# A minibinder against ribosomal protein bS16

The binder covers a surface of the Bacteroidota small ribosomal subunit protein bS16 that runs from a group of strands and their loops onto a long helix. Both parts mix aromatic and aliphatic side chains with charged ones.

Target sequence: MAVKIRLQRKGRKKAPYYYVVVADSRSPRDGRFIEKIGFYNPLPKLAEVSIDTDRAIYWLNQGAKTTKTVRNILSKHGVLYKKHLLRGVSMNILTQEEADAKYAEFLKQKQEKYAEALRKLEAEGQKELQKRNEAEAKINESRMKKIQEKRRKALESGQSEAPQAEPKQE

Starting binder, 63 residues in three helices: DPYEAFFENMFRNLTRRQLERVYRRARENLERVRNDKFGSYIYRIMIEIAERLIAEKIAEERQ

Predicted complex (target, then binder):
Amino acid sequence: MAVKIRLQRKGRKKAPYYYVVVADSRSPRDGRFIEKIGFYNPLPKLAEVSIDTDRAIYWLNQGAKTTKTVRNILSKHGVLYKKHLLRGVSMNILTQEEADAKYAEFLKQKQEKYAEALRKLEAEGQKELQKRNEAEAKINESRMKKIQEKRRKALESGQSEAPQAEPKQE
Amino acid sequence: DPYEAFFENMFRNLTRRQLERVYRRARENLERVRNDKFGSYIYRIMIEIAERLIAEKIAEERQ
């Protein structure tokens, strides 16, 4: 039985999200699957991902093939790295303790990258808001200047048209 | 629960402001997937962990 780990589309036409599923390669993309092993929502700027790492490794060891997108997800989220470390343990290149320490460091770095991405999104949002506030202020300033200029011109016309008992001035 | 462990790790060292952003986003997405058992489960986990961590941050700030 040929098995694939692939995305199954869910949600609405313009707001999709995906299950990460293990399925028979002959099954339709959005049909029956063997197991759900994750969730992927690409819609936000920072995609929301969650993967059952141990189940993903199990199926990879059973010979499951991945799509390009799934492979990228599994790589980014440490599934392929953990699989590599566990192979090193089985070959007596690493102890389990060494593998656990290396994986813990990867998780720490992944968390730091996630936090940095959140800070970047927050900074982009503040920058966008500041640009809008500055643009609105410039429009309001320009409008106020035009209003003040019209009032000044109206006052000048009234002064010029006012009755004069003395020589006019210009 | 592998999904709980996943989000515990990702949210653990976030600031209060970052956790509040994650919380709001998860609540918005929960509404979009509320008829989906698995999707709603994932976002409920995110919400619950974020709520707990925010409460912990608030308690720490008051000490």

All structures and binding effects here come from computation rather than measurement. Each round makes substitutions in the baseline, the best design so far, and is compared with it.

## Round 1

In our computational screen, phenylalanine in place of Tyr3, leucine in place of Phe6 and isoleucine in place of Leu14 are predicted to weaken binding greatly. The variant cannot be placed reliably and is dropped. In the baseline, binder Tyr3 hydrogen-bonds to the backbone of target Ile37, which a phenylalanine side chain cannot do. The other two substitutions reshape nonpolar contact residues, so the cause stays open.

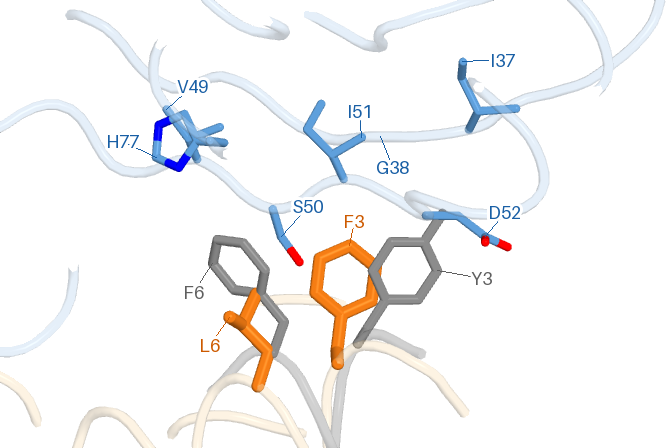
Phenylalanine in place of Tyr3 and leucine in place of Phe6, overlaid on the baseline pose near target Ile37, Ser50 and His77, with old side chains gray, new ones orange and target residues blue. Dashes in these pictures mark polar contacts in a single prediction; the text goes by what most predictions agree on, which may be fewer bonds.

## Round 2

On this prediction, methionine in place of Phe6, glutamine in place of Leu14 and serine in place of Phe38 would make binding far weaker. No dependable pose emerges. The binder's Phe38, in helix 3, lies against target Tyr19, Lys36, Gly38 and Phe39, a patch too broad for serine. Glutamine also brings a polar group to a site facing target Tyr114, Ala115 and Leu118. Either could contribute.

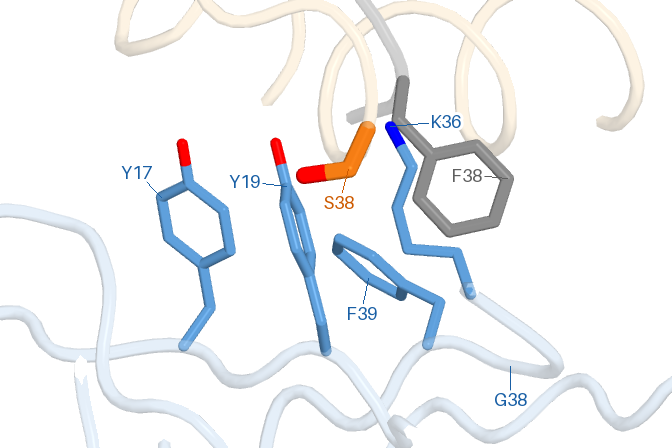
Serine in place of Phe38, overlaid on the baseline pose near target Tyr19 and Phe39.

## Round 3

With histidine in place of Tyr3 and leucine in place of Gln18, the predicted affinity for the target is higher. In helix 1, His3 trades the hydrogen bond to target Ile37 for one to Ser50. In helix 2, Leu18 gives up a bond to the backbone of target Ala115 but rests against Ala115, Leu118 and Arg119, a stretch that plausibly suits a nonpolar side chain. Neither effect is isolated, and both substitutions enter the baseline.

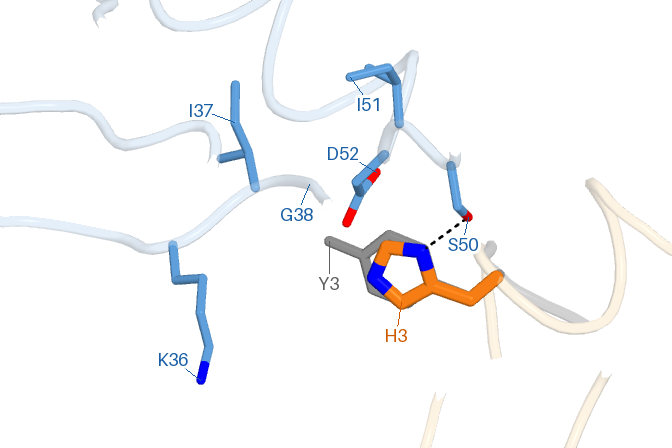
Histidine in place of Tyr3, near target Ile37, Ser50 and Asp52.

## Round 4

Isoleucine in place of Asn9, lysine in place of Arg17 and methionine in place of Val22 are predicted to weaken binding. Ile9 still meets target Leu107 but lacks the backbone hydrogen bond to Gln111, while Lys17 preserves the salt bridge to target Glu122. Binder positions 22 and 14 both lose touch with target Tyr114, suggesting that the longer methionine may disturb this nonpolar cluster.

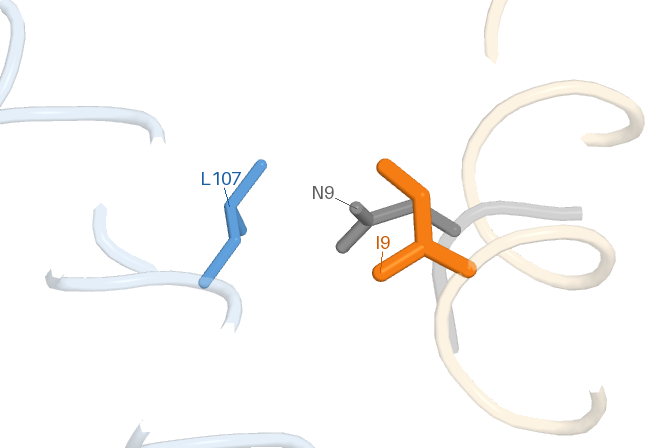
Isoleucine in place of Asn9, beside target Leu107.

## Round 5

On this prediction, lysine in place of Arg25, serine in place of Val33 and serine in place of Asp36 would make binding far weaker. From helix 2, Arg25 forms a salt bridge with target Glu48 and a hydrogen bond to the Leu46 backbone. Lysine holds neither, so arginine's reach and branched head may matter beyond its charge. Ser33 also loses target Tyr17, and Ser36 keeps that tyrosine but loses target Tyr19.

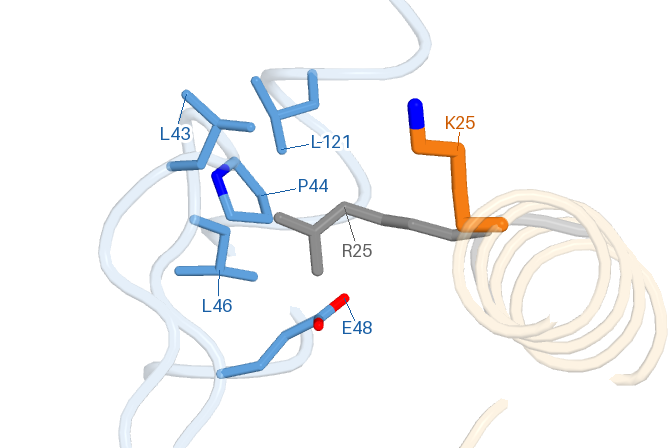
Lysine in place of Arg25, near target Leu46, Glu48 and Leu121.

## Round 6

With arginine in place of Phe6, leucine in place of Arg12 and arginine in place of Tyr43, the computed affinity is much lower. The variant's position on the target is uncertain. Binder Arg12 has little contact to lose, but Tyr43 lies against target Phe39 and Glu48 and hydrogen-bonds to Asn41. Exchanging two interface rings for flexible, charged chains is a plausible cause.

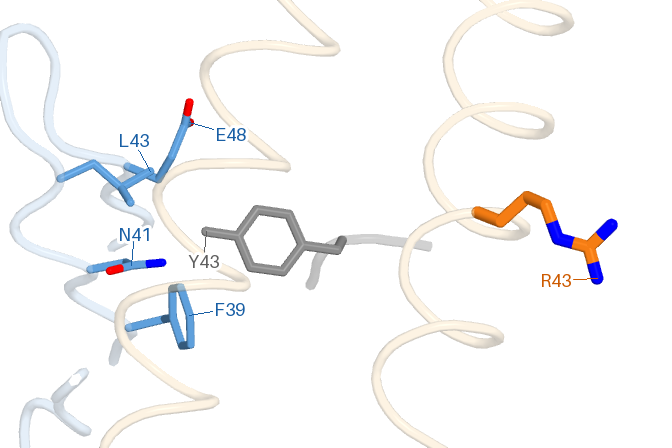
Arginine in place of Tyr43, overlaid on the baseline pose near target Phe39, Asn41 and Glu48.

## Round 7

In our screen, glutamine in place of Phe11, glutamate in place of Arg17 and threonine in place of Val22 are predicted to weaken binding. Glu17 puts a negative charge beside target Glu122, turning a salt bridge into a likely repulsion. Gln11 leaves target Tyr114, and the more polar Thr22 only grazes target Tyr114 and Leu118. All three may loosen the hold on the long helix.

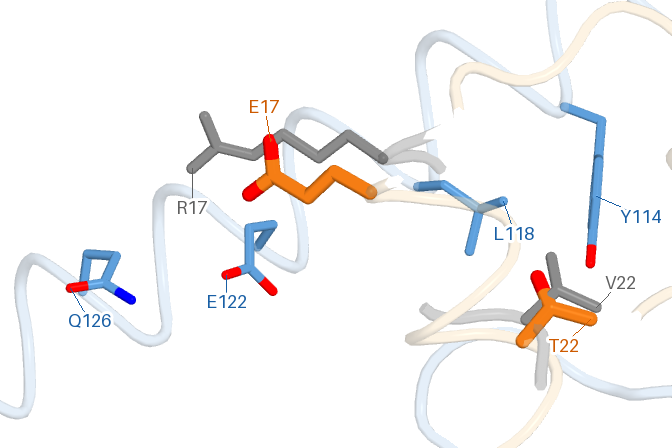
Threonine in place of Val22 and glutamate in place of Arg17, near target Tyr114, Leu118 and Glu122.

## Round 8

On this prediction, tyrosine in place of Leu18, glutamine in place of Arg21 and threonine in place of Ile42 would make binding much weaker. Without a trustworthy pose, only the old contacts offer clues. Tyrosine may be too bulky beside target Ala115 and Leu118, glutamine may fall short of target Leu121, and threonine offers target Phe39 less nonpolar surface.

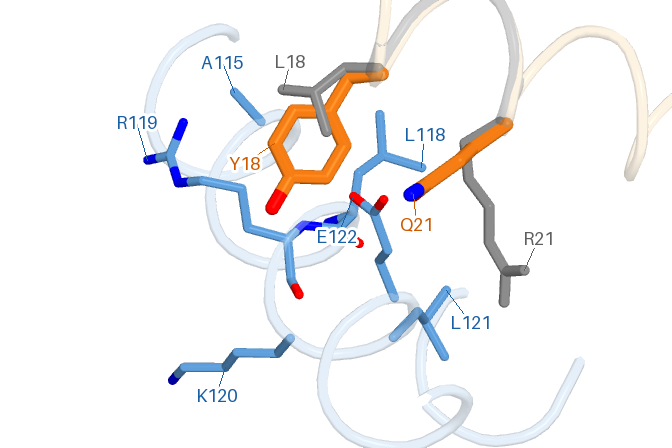
Tyrosine in place of Leu18 and glutamine in place of Arg21, overlaid on the baseline pose near target Leu118 and Leu121.

## Round 9

With glycine in place of Phe6, aspartate in place of Asn9 and tyrosine in place of Phe11, the predicted affinity is about the same, and the baseline stays. Tyr11 keeps a ring against target Tyr114. Gly6 gives up target Val49, Ser50 and His77, and Asp9 only brushes target Leu107 and Gln111. The binder's Phe6 ring thus seems dispensable, although new contacts elsewhere may compensate.

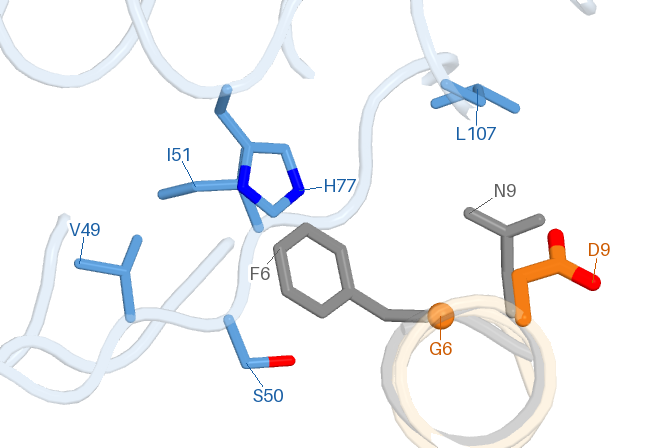
Glycine in place of Phe6 and aspartate in place of Asn9, near target Ser50, His77 and Leu107.

## Round 10

Glutamine in place of Arg25 and methionine in place of Ile42 are predicted to weaken binding. Met42 still covers target Phe39, whereas the shorter, neutral Gln25 loses the salt bridge to target Glu48 and the bond to the Leu46 backbone. Binder position 25 is the likelier cause, though it is not tested alone.

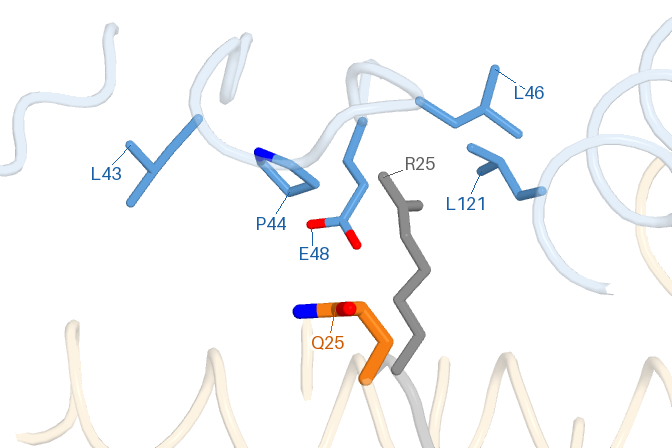
Glutamine in place of Arg25, near target Pro44, Leu46 and Glu48.

## Round 11

On this prediction, aspartate in place of Phe6, serine in place of Asn9 and leucine in place of Ile42 would make little difference to binding, and none is kept. Asp6 replaces the ring's packing with hydrogen bonds to target Ser50, His77 and the Ile51 backbone, so this patch appears to accept a polar partner. Ser9 makes only faint contact, and Leu42 preserves the nonpolar contact with target Phe39.

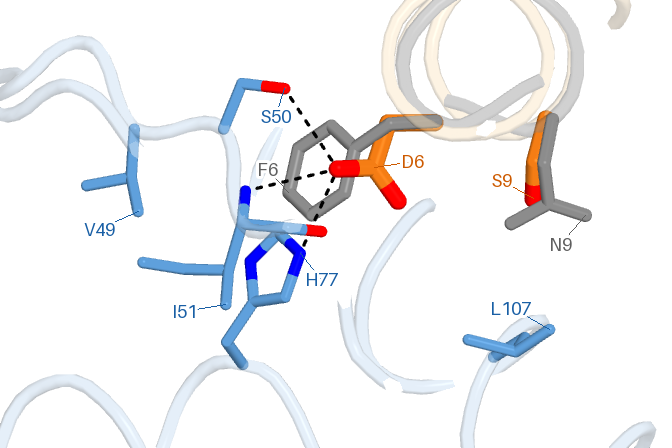
Aspartate in place of Phe6 and serine in place of Asn9, near target Ser50, His77 and Leu107.

## Round 12

With glutamine in place of Asn9, glutamine in place of Asn29 and alanine in place of Gly39, the modelled affinity is higher. One carbon longer than asparagine, Gln29 turns marginal contacts into a hydrogen bond with target Asn41 and packing against Leu43. Ala39 sets a methyl group against target Tyr17 and Phe39 and may also steady binder helix 3. Gln9 stays on target Leu107. All three join the baseline, with their individual shares unknown.

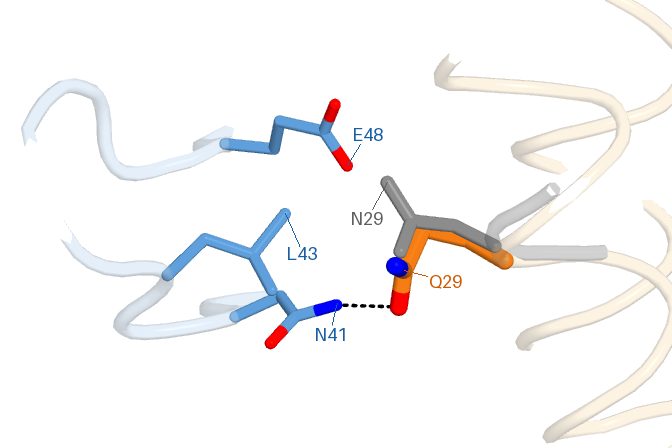
Glutamine in place of Asn29, near target Asn41, Leu43 and Glu48.

## Round 13

In our screen, arginine in place of Ala5, histidine in place of Phe7 and leucine in place of Met10 are predicted to leave binding roughly unchanged. Binder position 5 stays clear of the target. His7 adds a hydrogen bond to target Ser50, while Leu10 keeps target Tyr114 but loses Lys110 and Gln111. Gain and loss may cancel, and the baseline stands.

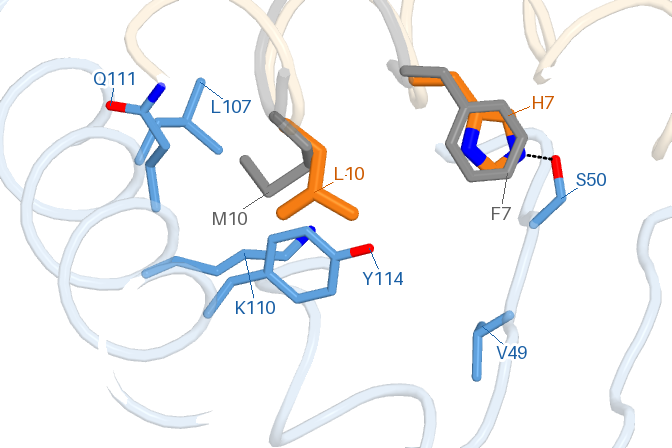
Leucine in place of Met10 and histidine in place of Phe7, near target Ser50, Gln111 and Tyr114.

## Round 14

On this prediction, arginine in place of Met10 and glutamine in place of Leu18 would make binding weaker. Arg10 retains only target Tyr114, and Gln18 only target Leu118. Leucine at binder position 10 loses the same contacts in round 13 without a net penalty, which points instead to the added charge near target Lys110, the polar residue at binder position 18, or both.

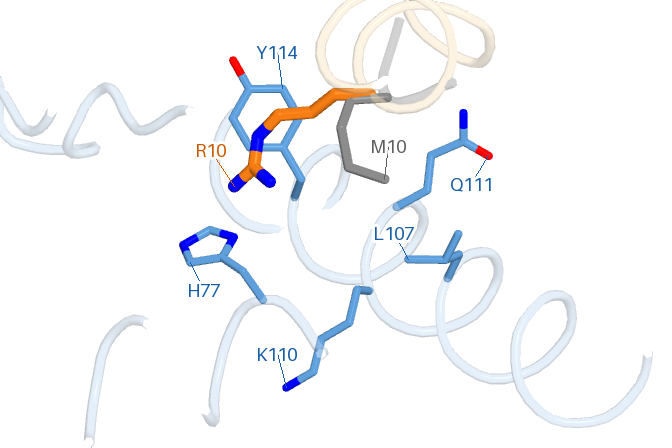
Arginine in place of Met10, near target Lys110, Gln111 and Tyr114.

## Round 15

With isoleucine in place of Phe6 and glutamine in place of Arg17, the expected affinity is about the same, and neither is adopted. Ile6 touches target Ser50 instead of His77 and Lys110. Gln17 hydrogen-bonds to target Glu122, suggesting that a neutral donor can stand in for the salt bridge.

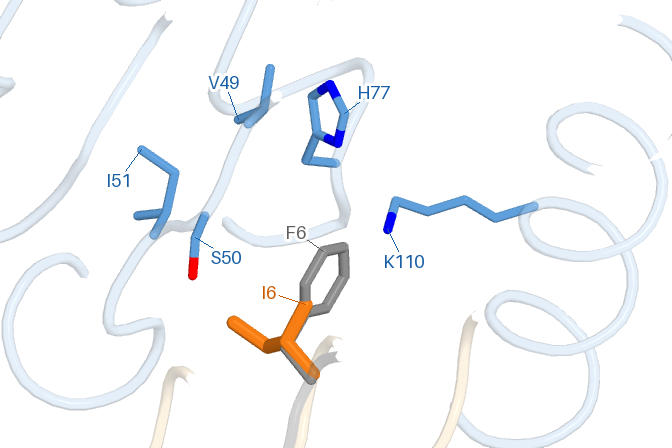
Isoleucine in place of Phe6, near target Ser50, His77 and Lys110.

## Round 16

Serine in place of Phe6, leucine in place of Arg25 and tryptophan in place of Gln29 are predicted to weaken binding sharply. The binder shifts, and none of the new side chains keeps a lasting contact. Since even glycine is tolerated at binder position 6, the lost polar links from helix 2 to target Asn41, Leu46 and Glu48 are the likelier explanation.

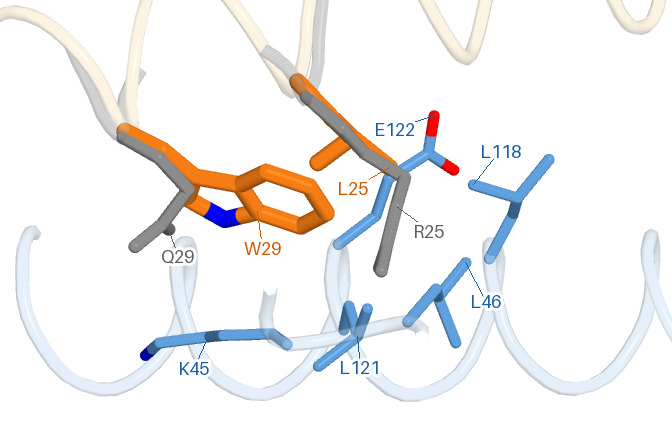
Leucine in place of Arg25 and tryptophan in place of Gln29, with the old binder overlaid on the new pose near target Leu46 and Leu121.

## Round 17

On this prediction, histidine in place of Met10 and leucine in place of Arg32 would make binding weaker. Leu32 removes a positive charge near the target's Arg12, which ought to help. His10, however, meets target Leu107 and gives up methionine's packing along Lys110, Gln111 and Tyr114. A flexible nonpolar chain probably fits that helical face better than a polar ring.

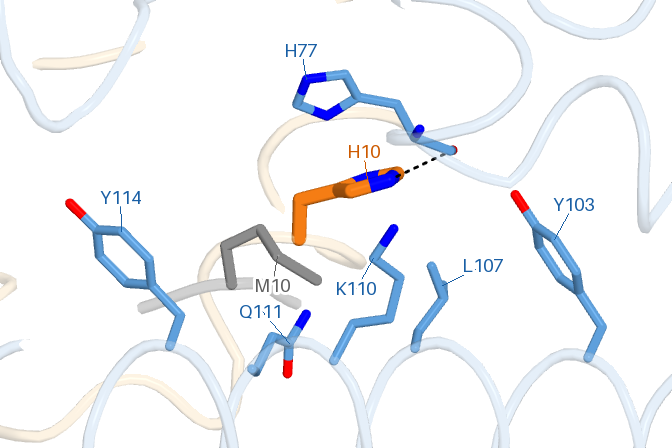
Histidine in place of Met10, near target Leu107, Gln111 and Tyr114.

## Round 18

With proline in place of Asn13, proline in place of Thr15 and leucine in place of Arg21, the predicted affinity is higher. Leu21 gives up a salt bridge to target Glu122 but still lies against it and gains target Leu118. Pro13 settles onto target Gln111, while Pro15 stays off the interface. The prolines may stiffen the loop between binder helices 1 and 2, though no single effect is isolated. All three are carried forward.

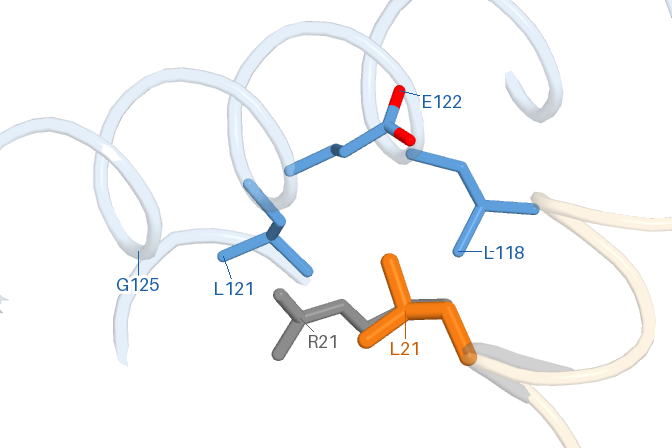
Leucine in place of Arg21, near target Leu118, Leu121 and Glu122.

## Round 19

In our screen, tyrosine in place of Pro2, isoleucine in place of Arg25 and glutamate in place of Val33 are predicted to weaken binding greatly. Tyr2 gains hydrogen bonds to target Ile51, Thr53 and His77, and Glu33 forms a salt bridge with target Arg12. Ile25, though, cannot reproduce arginine's bonds to target Leu46 and Glu48, a loss that may outweigh those additions.

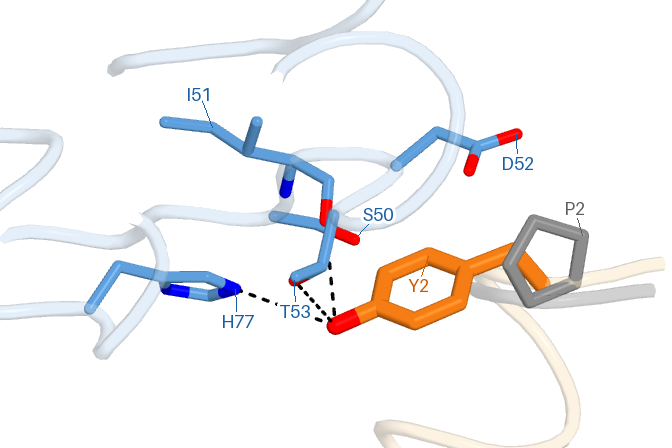
Tyrosine in place of Pro2, near target Ile51, Thr53 and His77.

## What the predictions favor

The best design comes from round 18 and also carries the substitutions of rounds 3 and 12. It is predicted to bind far better than the start, with a confidently modelled interface.

Final sequence: DPHEAFFEQMFRPLPRRLLELVYRRAREQLERVRNDKFASYIYRIMIEIAERLIAEKIAEERQ

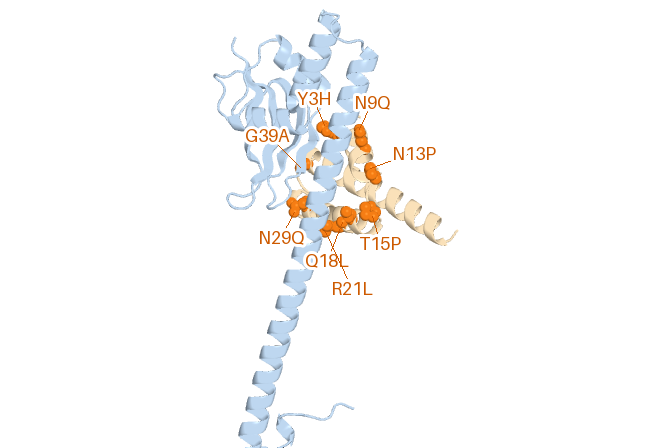
The final complex, with the target pale blue, the binder pale orange and side chains that differ from the start as orange spheres.

The predictions favor arginine at binder position 25, linking target Glu48 and the Leu46 backbone. Every variant replacing it fares worse, though always alongside other substitutions. Nearby, glutamine at 29 has the reach for target Asn41.

Along the target's long helix, they favor nonpolar side chains at binder positions 10, 14, 18, 21 and 22, a ring at 11, a hydrogen-bond donor at 17 and loop prolines at 13 and 15. Over the target's strands, the preferred binder has histidine at 3, valine at 33, aspartate at 36, aromatic rings at 38 and 43, alanine at 39, and isoleucine or leucine at 42. Position 6 is comparatively permissive.

The changes to avoid, on these predictions, are a negative charge facing target Glu122, polar residues in the nonpolar patches, and new peripheral bonds gained at the expense of binder Arg25.